# Substitution by substitution: a minibinder for a bacterial short-chain alcohol dehydrogenase

The target is a bacterial short-chain alcohol dehydrogenase.

Target sequence: MENKVVMIVGATGGIGSTLTKKLAAKGARLVLAAQNSDRLDHLSSELGSQIPECDHLTIPTDITDPDQVLVLMEKAIAKYGKIDALVNAAGAGILKQFNKIEPSDLDKMLDLNLKGSFYTCQAAINVMKDKKFGHICNVIGILGKHSMAMASAYCASKYGVVGFSKCMADEVKRYGIKFTLFYLGGIDSPFWDHAGLKVDRSKMLSTNTAAQAIIYALESDPLTVPMEINIQPESHLFF

Starting binder sequence: MLEAARNLVKLHELLGGVIIITVEYDHGGEIVTIRISKDSFSVETENEELKKRVRELLKEELDKIYQ

Structure prediction before any mutation:
């Protein structure tokens, strides 16, 4: 990963922060995007303490606002001149019985998980086309491939990301841009602290596991494009 | 493709669990799906020669781990 420019959207989340530290240790130059500036500052301070030679840029960004996504890309290019990879690890979960899902819950799932990742993919592709090189890694979760009670709004958003990702991949393959979709089983991370469902996190995959799967894809040989990676714990902890 | 399969065995050794990966090899010429679990593996592809080679590699590498 030496001198590769990797943009991590959702950099302060469980998977995002774990991945950030691992890529920093591998000599990557990092563009770290998340909405909360205080959490970004904390992550930047940790990097400065643990990996002082890590070249990185933090950019507070609300990805549901396409103008902010444009600014994110412009700042990344101004600093590093390129984006070699985009990792979409941002997202939120609202899990409620179907008749308890409010219109604002559905809007939040669609706006953040679906539209936000669409905007970041679209903007990154425009930058990557000029260099005819890029790798987009979309963290979907297993509920982009399977269903679960109480997850209708969340599943709708994640199935939508799978759909547009495959379409975009077909359109941009000729420019040397790769897409990898990650269907990760339950991940022990802060995500569950805000979901509406009590789960047994002791049988889940770690954020370290998720980060290693993403790094496997990012370090792939140019002739070997991982298109889809599905990882599940043997226990299959979804209800 | 063989190196990607070898690295996938290393990833499985590190992570455990069930891993399914679909790979586009040789600029979109070959699509290969590999499934690895503790007790089994499978390889799906239309290229029978590649399928045989990948299966032989996976069996060899996984035998080293589980023997």
């Amino acid at each position: 990963m030496e001198n590769k420019v990797v943009m991590i959207v959702g950099a302060t989340g469980g998977i995002g922060s774990t991945l950030t530290k691992k890529l920093a240790a591998k000599g990557a130059r990092l563009v770290l995007a998340a909405q909360n500036s205080d959490r970004l500052d904390h992550l930047s301070s940790e990097l400065g303490s643990q990996i002082p030679e890590c070249d990185h840029l933090t950019i507070p960004t609300d990805i549901t606002d396409p103008d902010q996504v444009l600014v994110l890309m412009e700042k990344a290019i101004a600093k590093y001149g390129k984006i070699d990879a985009l990792v979409n690890a941002a997202g939120a979960g609202i899990l409620k019985q179907f008749n308890k899902i409010e219109p604002s819950d559905l809007d939040k799932m669609l706006d953040l998980n679906l539209k936000g990742s669409f905007y970041t993919c679209q903007a990154a592709i425009n930058v990557m086309k000029d260099k005819k090189f890029g790798h987009i890694c979309n963290v979907i979760g297993i509920l982009g491939k399977h269903s679960m009670a109480m997850a209708s709004a969340y599943c709708a958003s994640k199935y939508g990301v799978v759909g547009f990702s495959k379409c975009m991949a077909d359109e941009v393959k000729r420019y040397g841009i790769k897409f990898t979709l990650f269907y990760l089983g339950g991940i022990d991370s802060p995500f569950w602290d805000h979901a509406g469902l009590k789960v047994d996190r002791s049988k889940m995959l770690s954020t370290n596991t998720a980060a290693q799967a993403i790094i496997y894809a990012l370090e792939s040989d140019p002739l070997t494009v991982p298109m889809e990676i599905n990882i599940q714990p043997e226990s299959h902890l979804f209800f | 493709m063989l190196e990607a399969a070898r690295n996938l065995v290393k990833l499985h050794e590190l992570l455990g669990g069930v891993i399914i990966i679909t790979v586009e090899y040789d600029h979109g010429g070959e699509i290969v799906t590999i499934r690895i679990s503790k007790d089994s593996f499978s390889v799906e592809t239309e290229n029978e020669e590649l399928k045989k080679r990948v299966r032989e590699l996976l069996k060899e590498e996984l035998d080293k781990i589980y023997q």

All structures and changes in binding described here are computed predictions, not laboratory measurements.

## 1. N7->R

Binder N7, in the first helix, rests against target Y216. Arginine here is predicted to strengthen binding. It keeps that contact, reaches target E219, and hydrogen-bonds to S220 and the Y216 backbone. Its length probably brings hydrogen-bond donors to partners that asparagine cannot reach. This design becomes the baseline, the best so far and the one on which the next substitution is made.

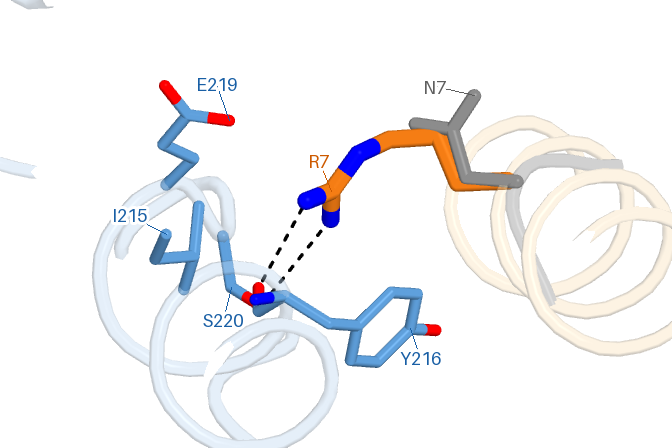
N7->R beside target I215, Y216, E219 and S220, with the old side chain gray, the new one orange and target residues blue. The close-ups each come from a single predicted structure, whose polar contacts are dashed; the text follows the consensus of the predictions, so the two can differ.

## 2. L8->I

The next helix residue, binder L8, also lies against target Y216. The swap to isoleucine is a predicted loss. I8 still meets Y216, but the hydrogen bond from the binder's A4 backbone to that tyrosine disappears, as does the contact of binder L11 with target Q212. A differently shaped side chain may disturb how the helix sits. The baseline keeps L8.

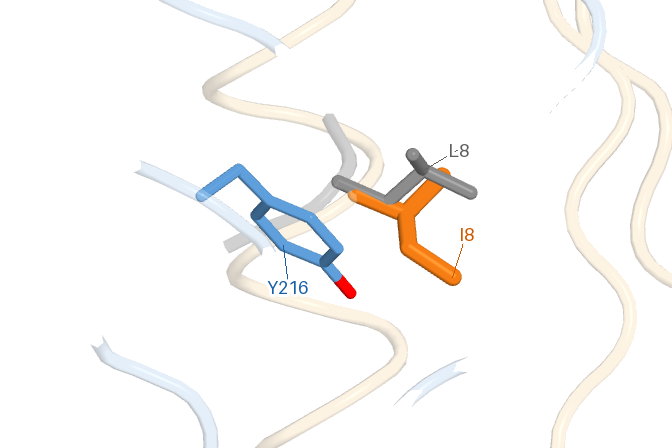
L8->I next to target Y216.

## 3. E24->F

On the binder's first strand, E24 forms a salt bridge with target K173 and touches target M227. Computed binding goes down with phenylalanine. The ring retains the M227 contact but has no charge to offer the lysine, which likely accounts for the loss. E24 stays.

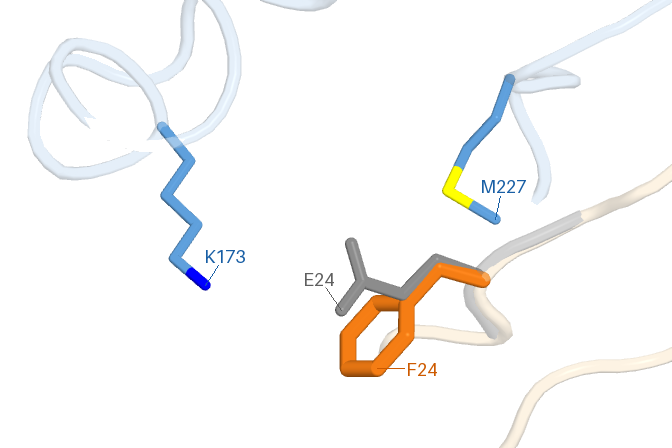
E24->F with target K173 and M227.

## 4. R7->S

Binder R7 extends from the helix to target Y216, E219 and S220. Serine is predicted to be very damaging. The hydrogen bonds vanish, leaving only contact with Y216. With the binder in this position, serine seems too short to replace arginine's interactions, and nothing compensates. The baseline is unchanged.

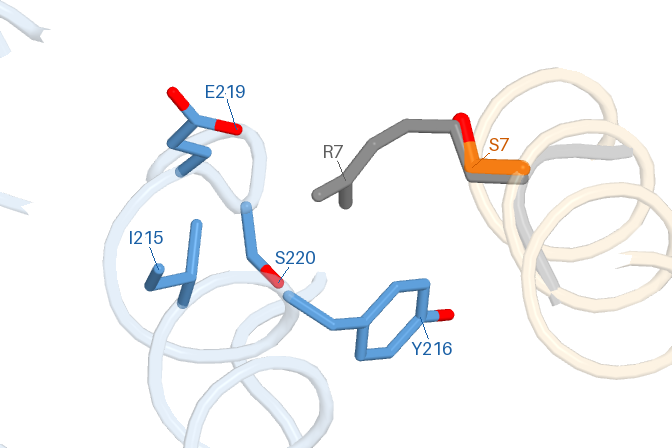
R7->S near target I215, Y216, E219 and S220.

## 5. A4->R

Early in the helix, binder A4 sits against target T224 while its backbone hydrogen-bonds to target Y216. Arginine is predicted to weaken binding greatly. R4 gains a hydrogen bond to T224 but gives up the one to Y216. A small side chain may be what lets the helix backbone approach the tyrosine, and A4 is retained.

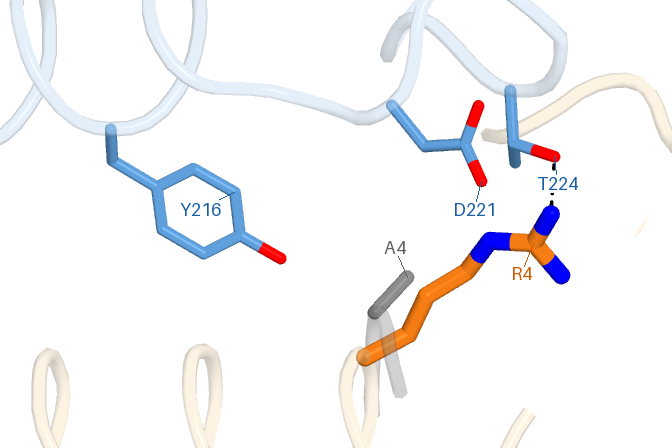
A4->R among target Y216, D221 and T224.

## 6. L15->M

At the far end of the same helix, binder L15 touches target T209 and Q212. Methionine is predicted to be tolerated, with binding about level. It keeps T209 and trades Q212 for target I231, apparently an even exchange between similarly sized hydrophobic side chains. Without a clear gain, the substitution is not carried forward.

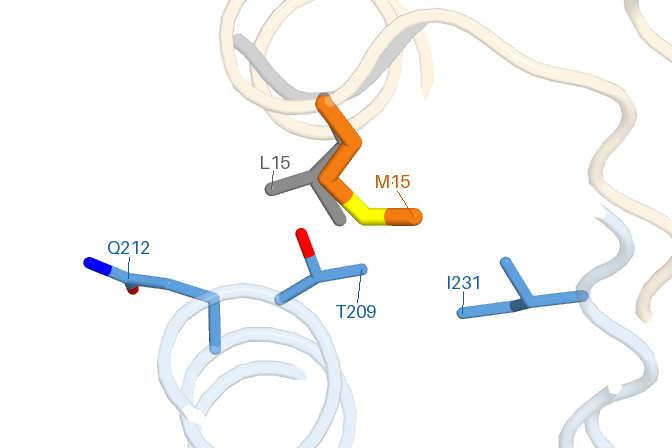
L15->M with target T209, Q212 and I231.

## 7. I20->T

Binder I20, in the first strand, pairs its backbone with that of target N230. Computed binding hardly moves with threonine. The hydrogen bonding persists, plausibly because it needs only main-chain atoms and both residues are beta-branched, a shape that suits strands. The baseline keeps I20.

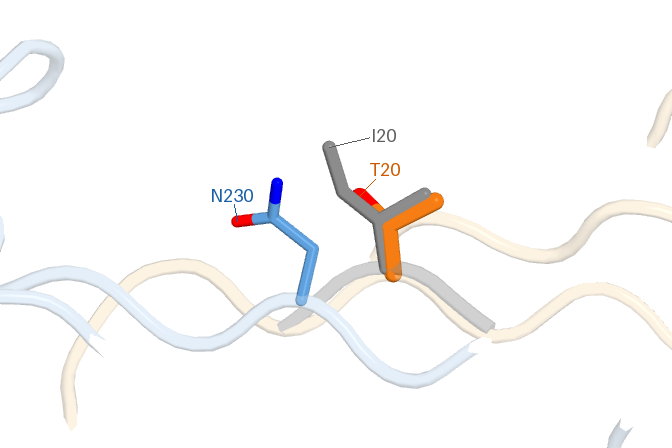
I20->T alongside target N230.

## 8. H27->R

At the end of that strand, binder H27 leans on target L223. Arginine is predicted to be harmful. It only grazes L223, suggesting that a long, charged chain settles against the leucine less well than the compact ring does. H27 remains.

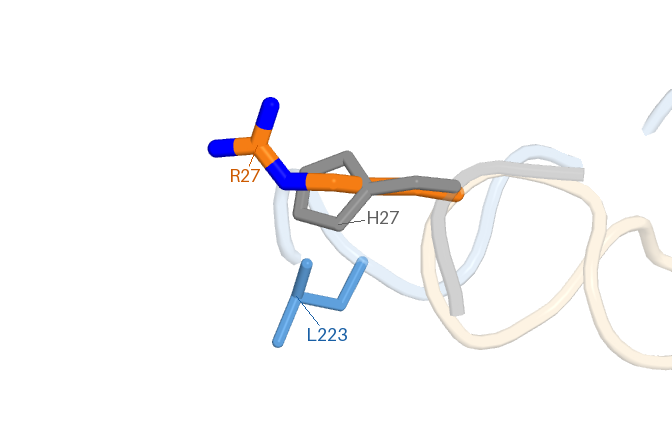
H27->R near target L223.

## 9. T22->I

Binder T22, in mid-strand, hydrogen-bonds through its backbone to the backbone of target M227 and E228. Isoleucine is predicted to be harmless but no real help. It preserves the pairing and adds packing against both residues, while binder I31 also reaches M227. The contacts do not explain why this brings no benefit. The baseline keeps T22.

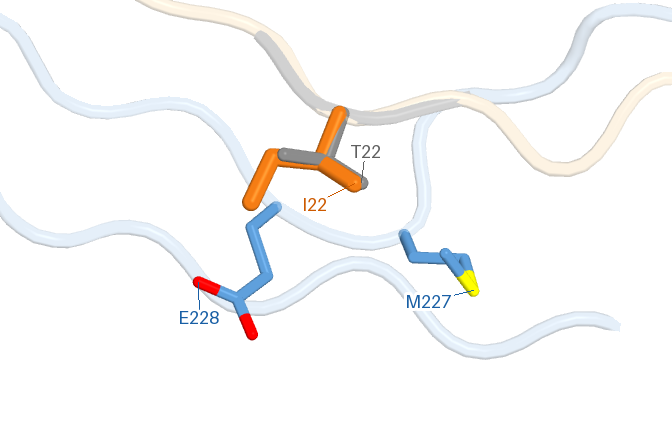
T22->I beside target M227 and E228.

## 10. L8->W

This design returns to binder L8, the helix residue lying against target Y216. Tryptophan brings a large predicted loss. It touches target I229 as well as Y216, but binder A4 loses its hold on target Y216 and T224, and binder L11 parts from target Q212. As with isoleucine, the new shape probably unseats its neighbours. L8 stays.

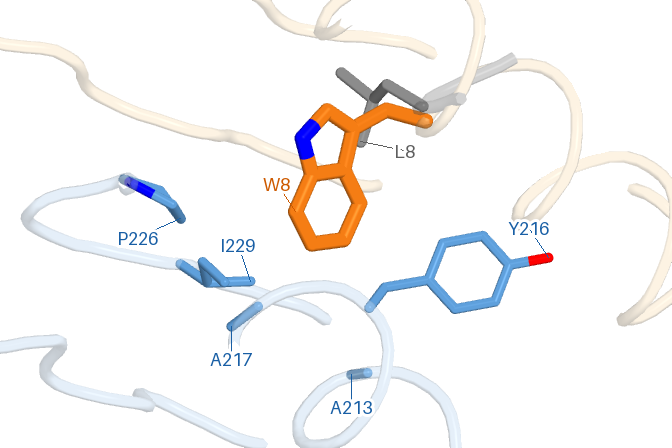
L8->W among target A213, Y216, A217, P226 and I229.

## 11. Y25->L

Binder Y25, on the first strand, contacts target T224. Leucine leaves predicted binding essentially unchanged. It merely brushes target L223 and T224, and some nearby contacts lapse, but binder D26 gains a salt bridge to target K178. These changes may cancel out. The substitution is not adopted.

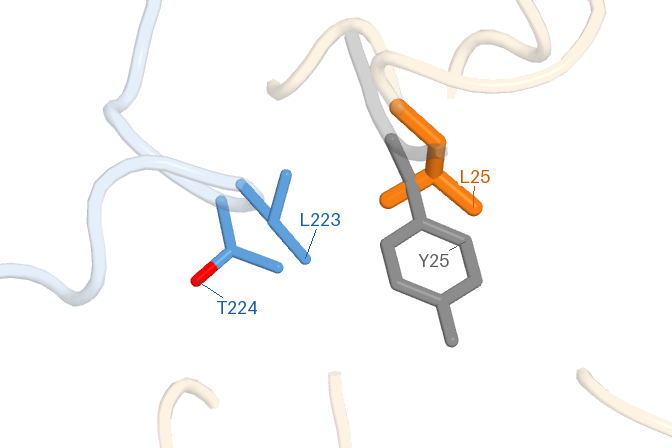
Y25->L near target L223 and T224.

## 12. A4->K

Lysine replaces binder A4, the small helix residue that touches target T224 and bonds through its backbone to target Y216. Computed binding falls sharply. K4 still meets T224 and forms a salt bridge with target D221, yet the Y216 hydrogen bond is gone, as it was with arginine. Alanine's close fit appears to be worth more than an added charge pair, and the baseline keeps it.

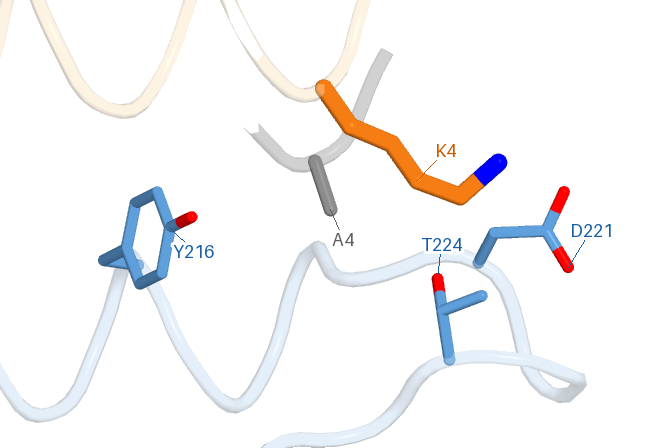
A4->K with target Y216, D221 and T224.

## 13. R7->D

This substitution reverses the charge of binder R7, which touches target E219 and hydrogen-bonds to target S220 and the Y216 backbone. It is predicted to weaken binding severely. Like serine, aspartate keeps only a contact with Y216. The uncompensated loss of hydrogen bonds is the likely cause, perhaps compounded by repulsion from E219. The design is set aside.

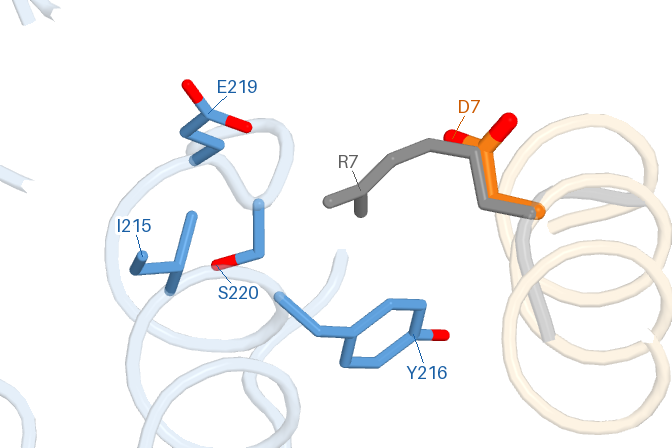
R7->D beside target I215, Y216, E219 and S220.

## 14. L11->N

Binder L11, in the first helix, spans Q212 and Y216 on the target's helix. Asparagine is predicted to be highly damaging. It touches only Y216, while binder L14 loses target Q212 and binder A4 loses target T224. A short polar amide probably cannot supply the nonpolar surface that seats the helices together. L11 is retained.

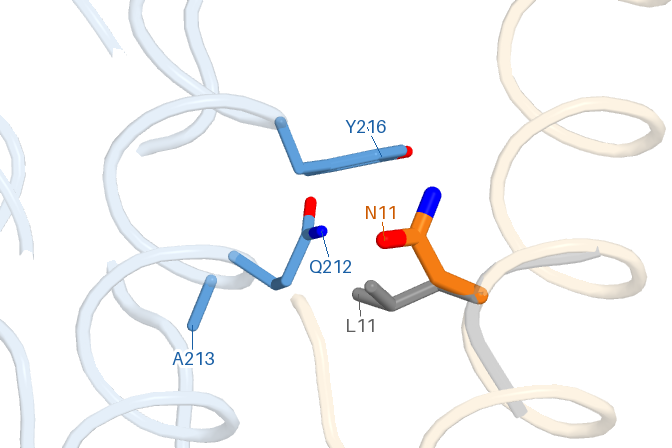
L11->N facing target Q212, A213 and Y216.

## 15. R7->G

Glycine removes the side chain of binder R7, the helix's link to target E219 and S220 and one of its contacts with Y216. The substitution is predicted to be advantageous.

G7 scarcely reaches Y216, but the binder moves, and its strand pairing slides two residues along the target. Binder V18 now pairs with target E234 instead of Q232, binder I20 with Q232 instead of N230, and binder T22 with N230. Farther along, binder Y25 hydrogen-bonds to target Y216, binder D26 forms a salt bridge with target K173, and binder H27 hydrogen-bonds to target T224.

The gain probably comes from this new alignment, or register, which neither serine nor aspartate produces. Why glycine favors it is not evident from the contacts. This design becomes the baseline.

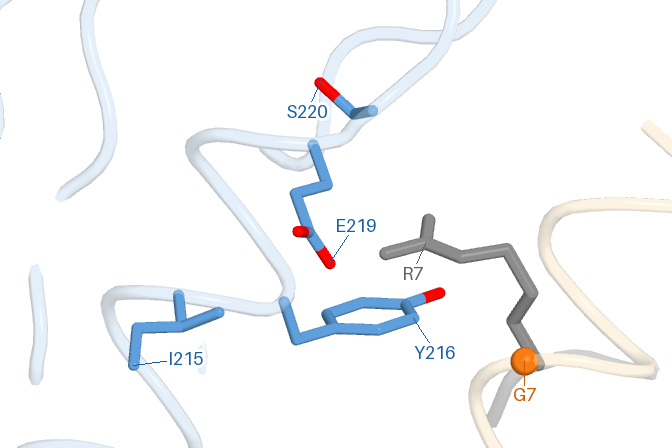
R7->G with target I215, Y216, E219 and S220.

## 16. H27->P

In the new baseline, binder H27 hydrogen-bonds to target T224 from the end of the strand. Proline is predicted to be very harmful. It makes no lasting contact with the target, and the strand slips back, with binder V18 and I20 again pairing with target Q232 and N230. Proline lacks histidine's polar ring and fits poorly in strands, and either could undermine the new register. H27 stays.

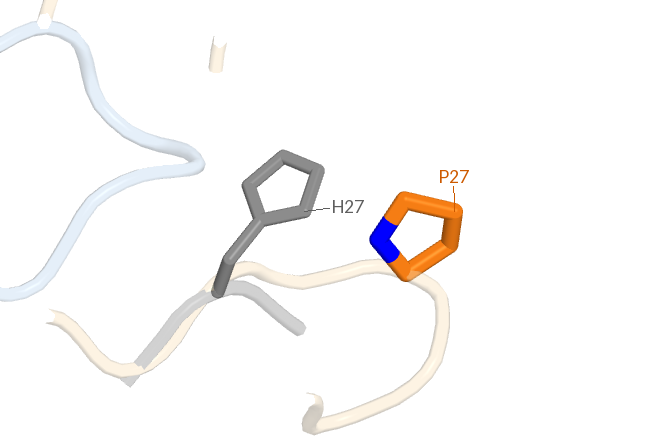
H27->P, with the old binder overlaid on the new pose and no target residue near enough to draw.

## 17. Y25->A

Binder Y25 now lies along target T224, V225 and P226 and hydrogen-bonds to target Y216. With alanine, computed binding drops steeply. A25 makes only glancing contact with target L223, and the strand again returns to its earlier register. Tyrosine seems to anchor the shifted arrangement, which would explain why it matters here although leucine could replace it before the shift. The baseline keeps Y25.

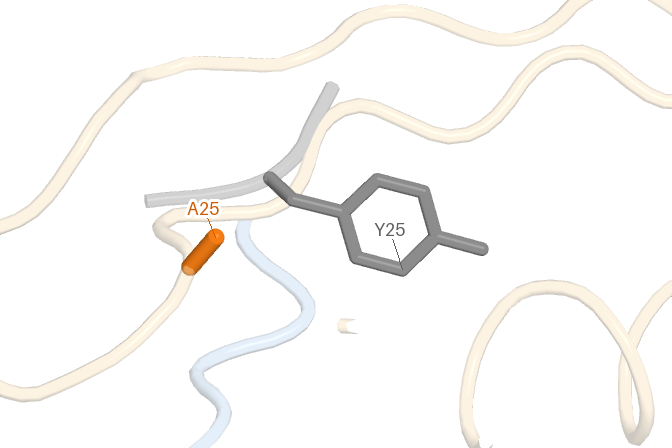
Y25->A, with the old binder superimposed on the new pose and no target residue within drawing range.

## The resulting binder

Design 15 is the best overall. It differs from the start only by N7->G, reached by way of arginine. It is predicted to bind far more strongly than the starting binder, and its interface is modelled with confidence.

Final binder sequence: MLEAARGLVKLHELLGGVIIITVEYDHGGEIVTIRISKDSFSVETENEELKKRVRELLKEELDKIYQ

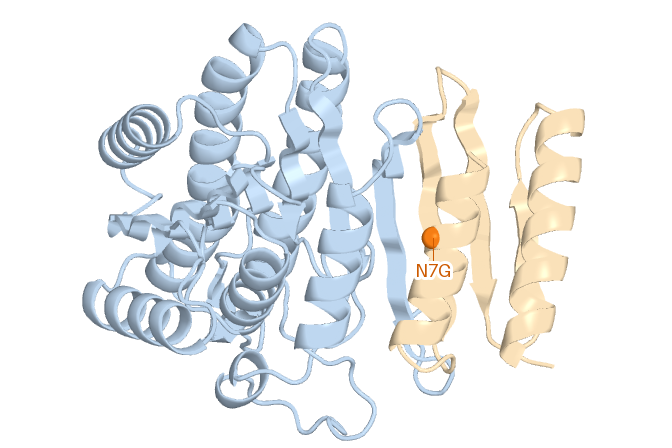
The whole final complex, with the target pale blue, the binder pale orange and the substituted position, G7, marked by orange spheres.

## What this target wants from a binder

The predictions favor a binder strand paired backbone to backbone with the target between L223 and E234, together with a helix lying over target T209, Q212 and Y216.

On the binder's helix, they favor a small alanine at position 4 and leucines at 8 and 11, all gathered around target Y216. Position 15 accepts either leucine or methionine. At position 7, glycine does best, with a shifted strand register, while the far-reaching arginine is the best residue tried that keeps the original one.

On the binder's strand, the shifted register favors rings that can hydrogen-bond, Y25 and H27, and places the acidic D26 against target K173. In the original register, binder E24 supplies that charge, and positions 20 and 22 take either threonine or isoleucine.

The predictions argue against long basic residues at binder position 4, serine or aspartate at 7, isoleucine or tryptophan at 8, asparagine at 11, phenylalanine at 24, alanine at 25, and arginine or proline at 27. Of these, only Y25->A and H27->P are tested on the shifted baseline, so the other preferences may not carry over to it. Across the designs, a new contact tends to bring no predicted gain when it costs the existing fit around target Y216.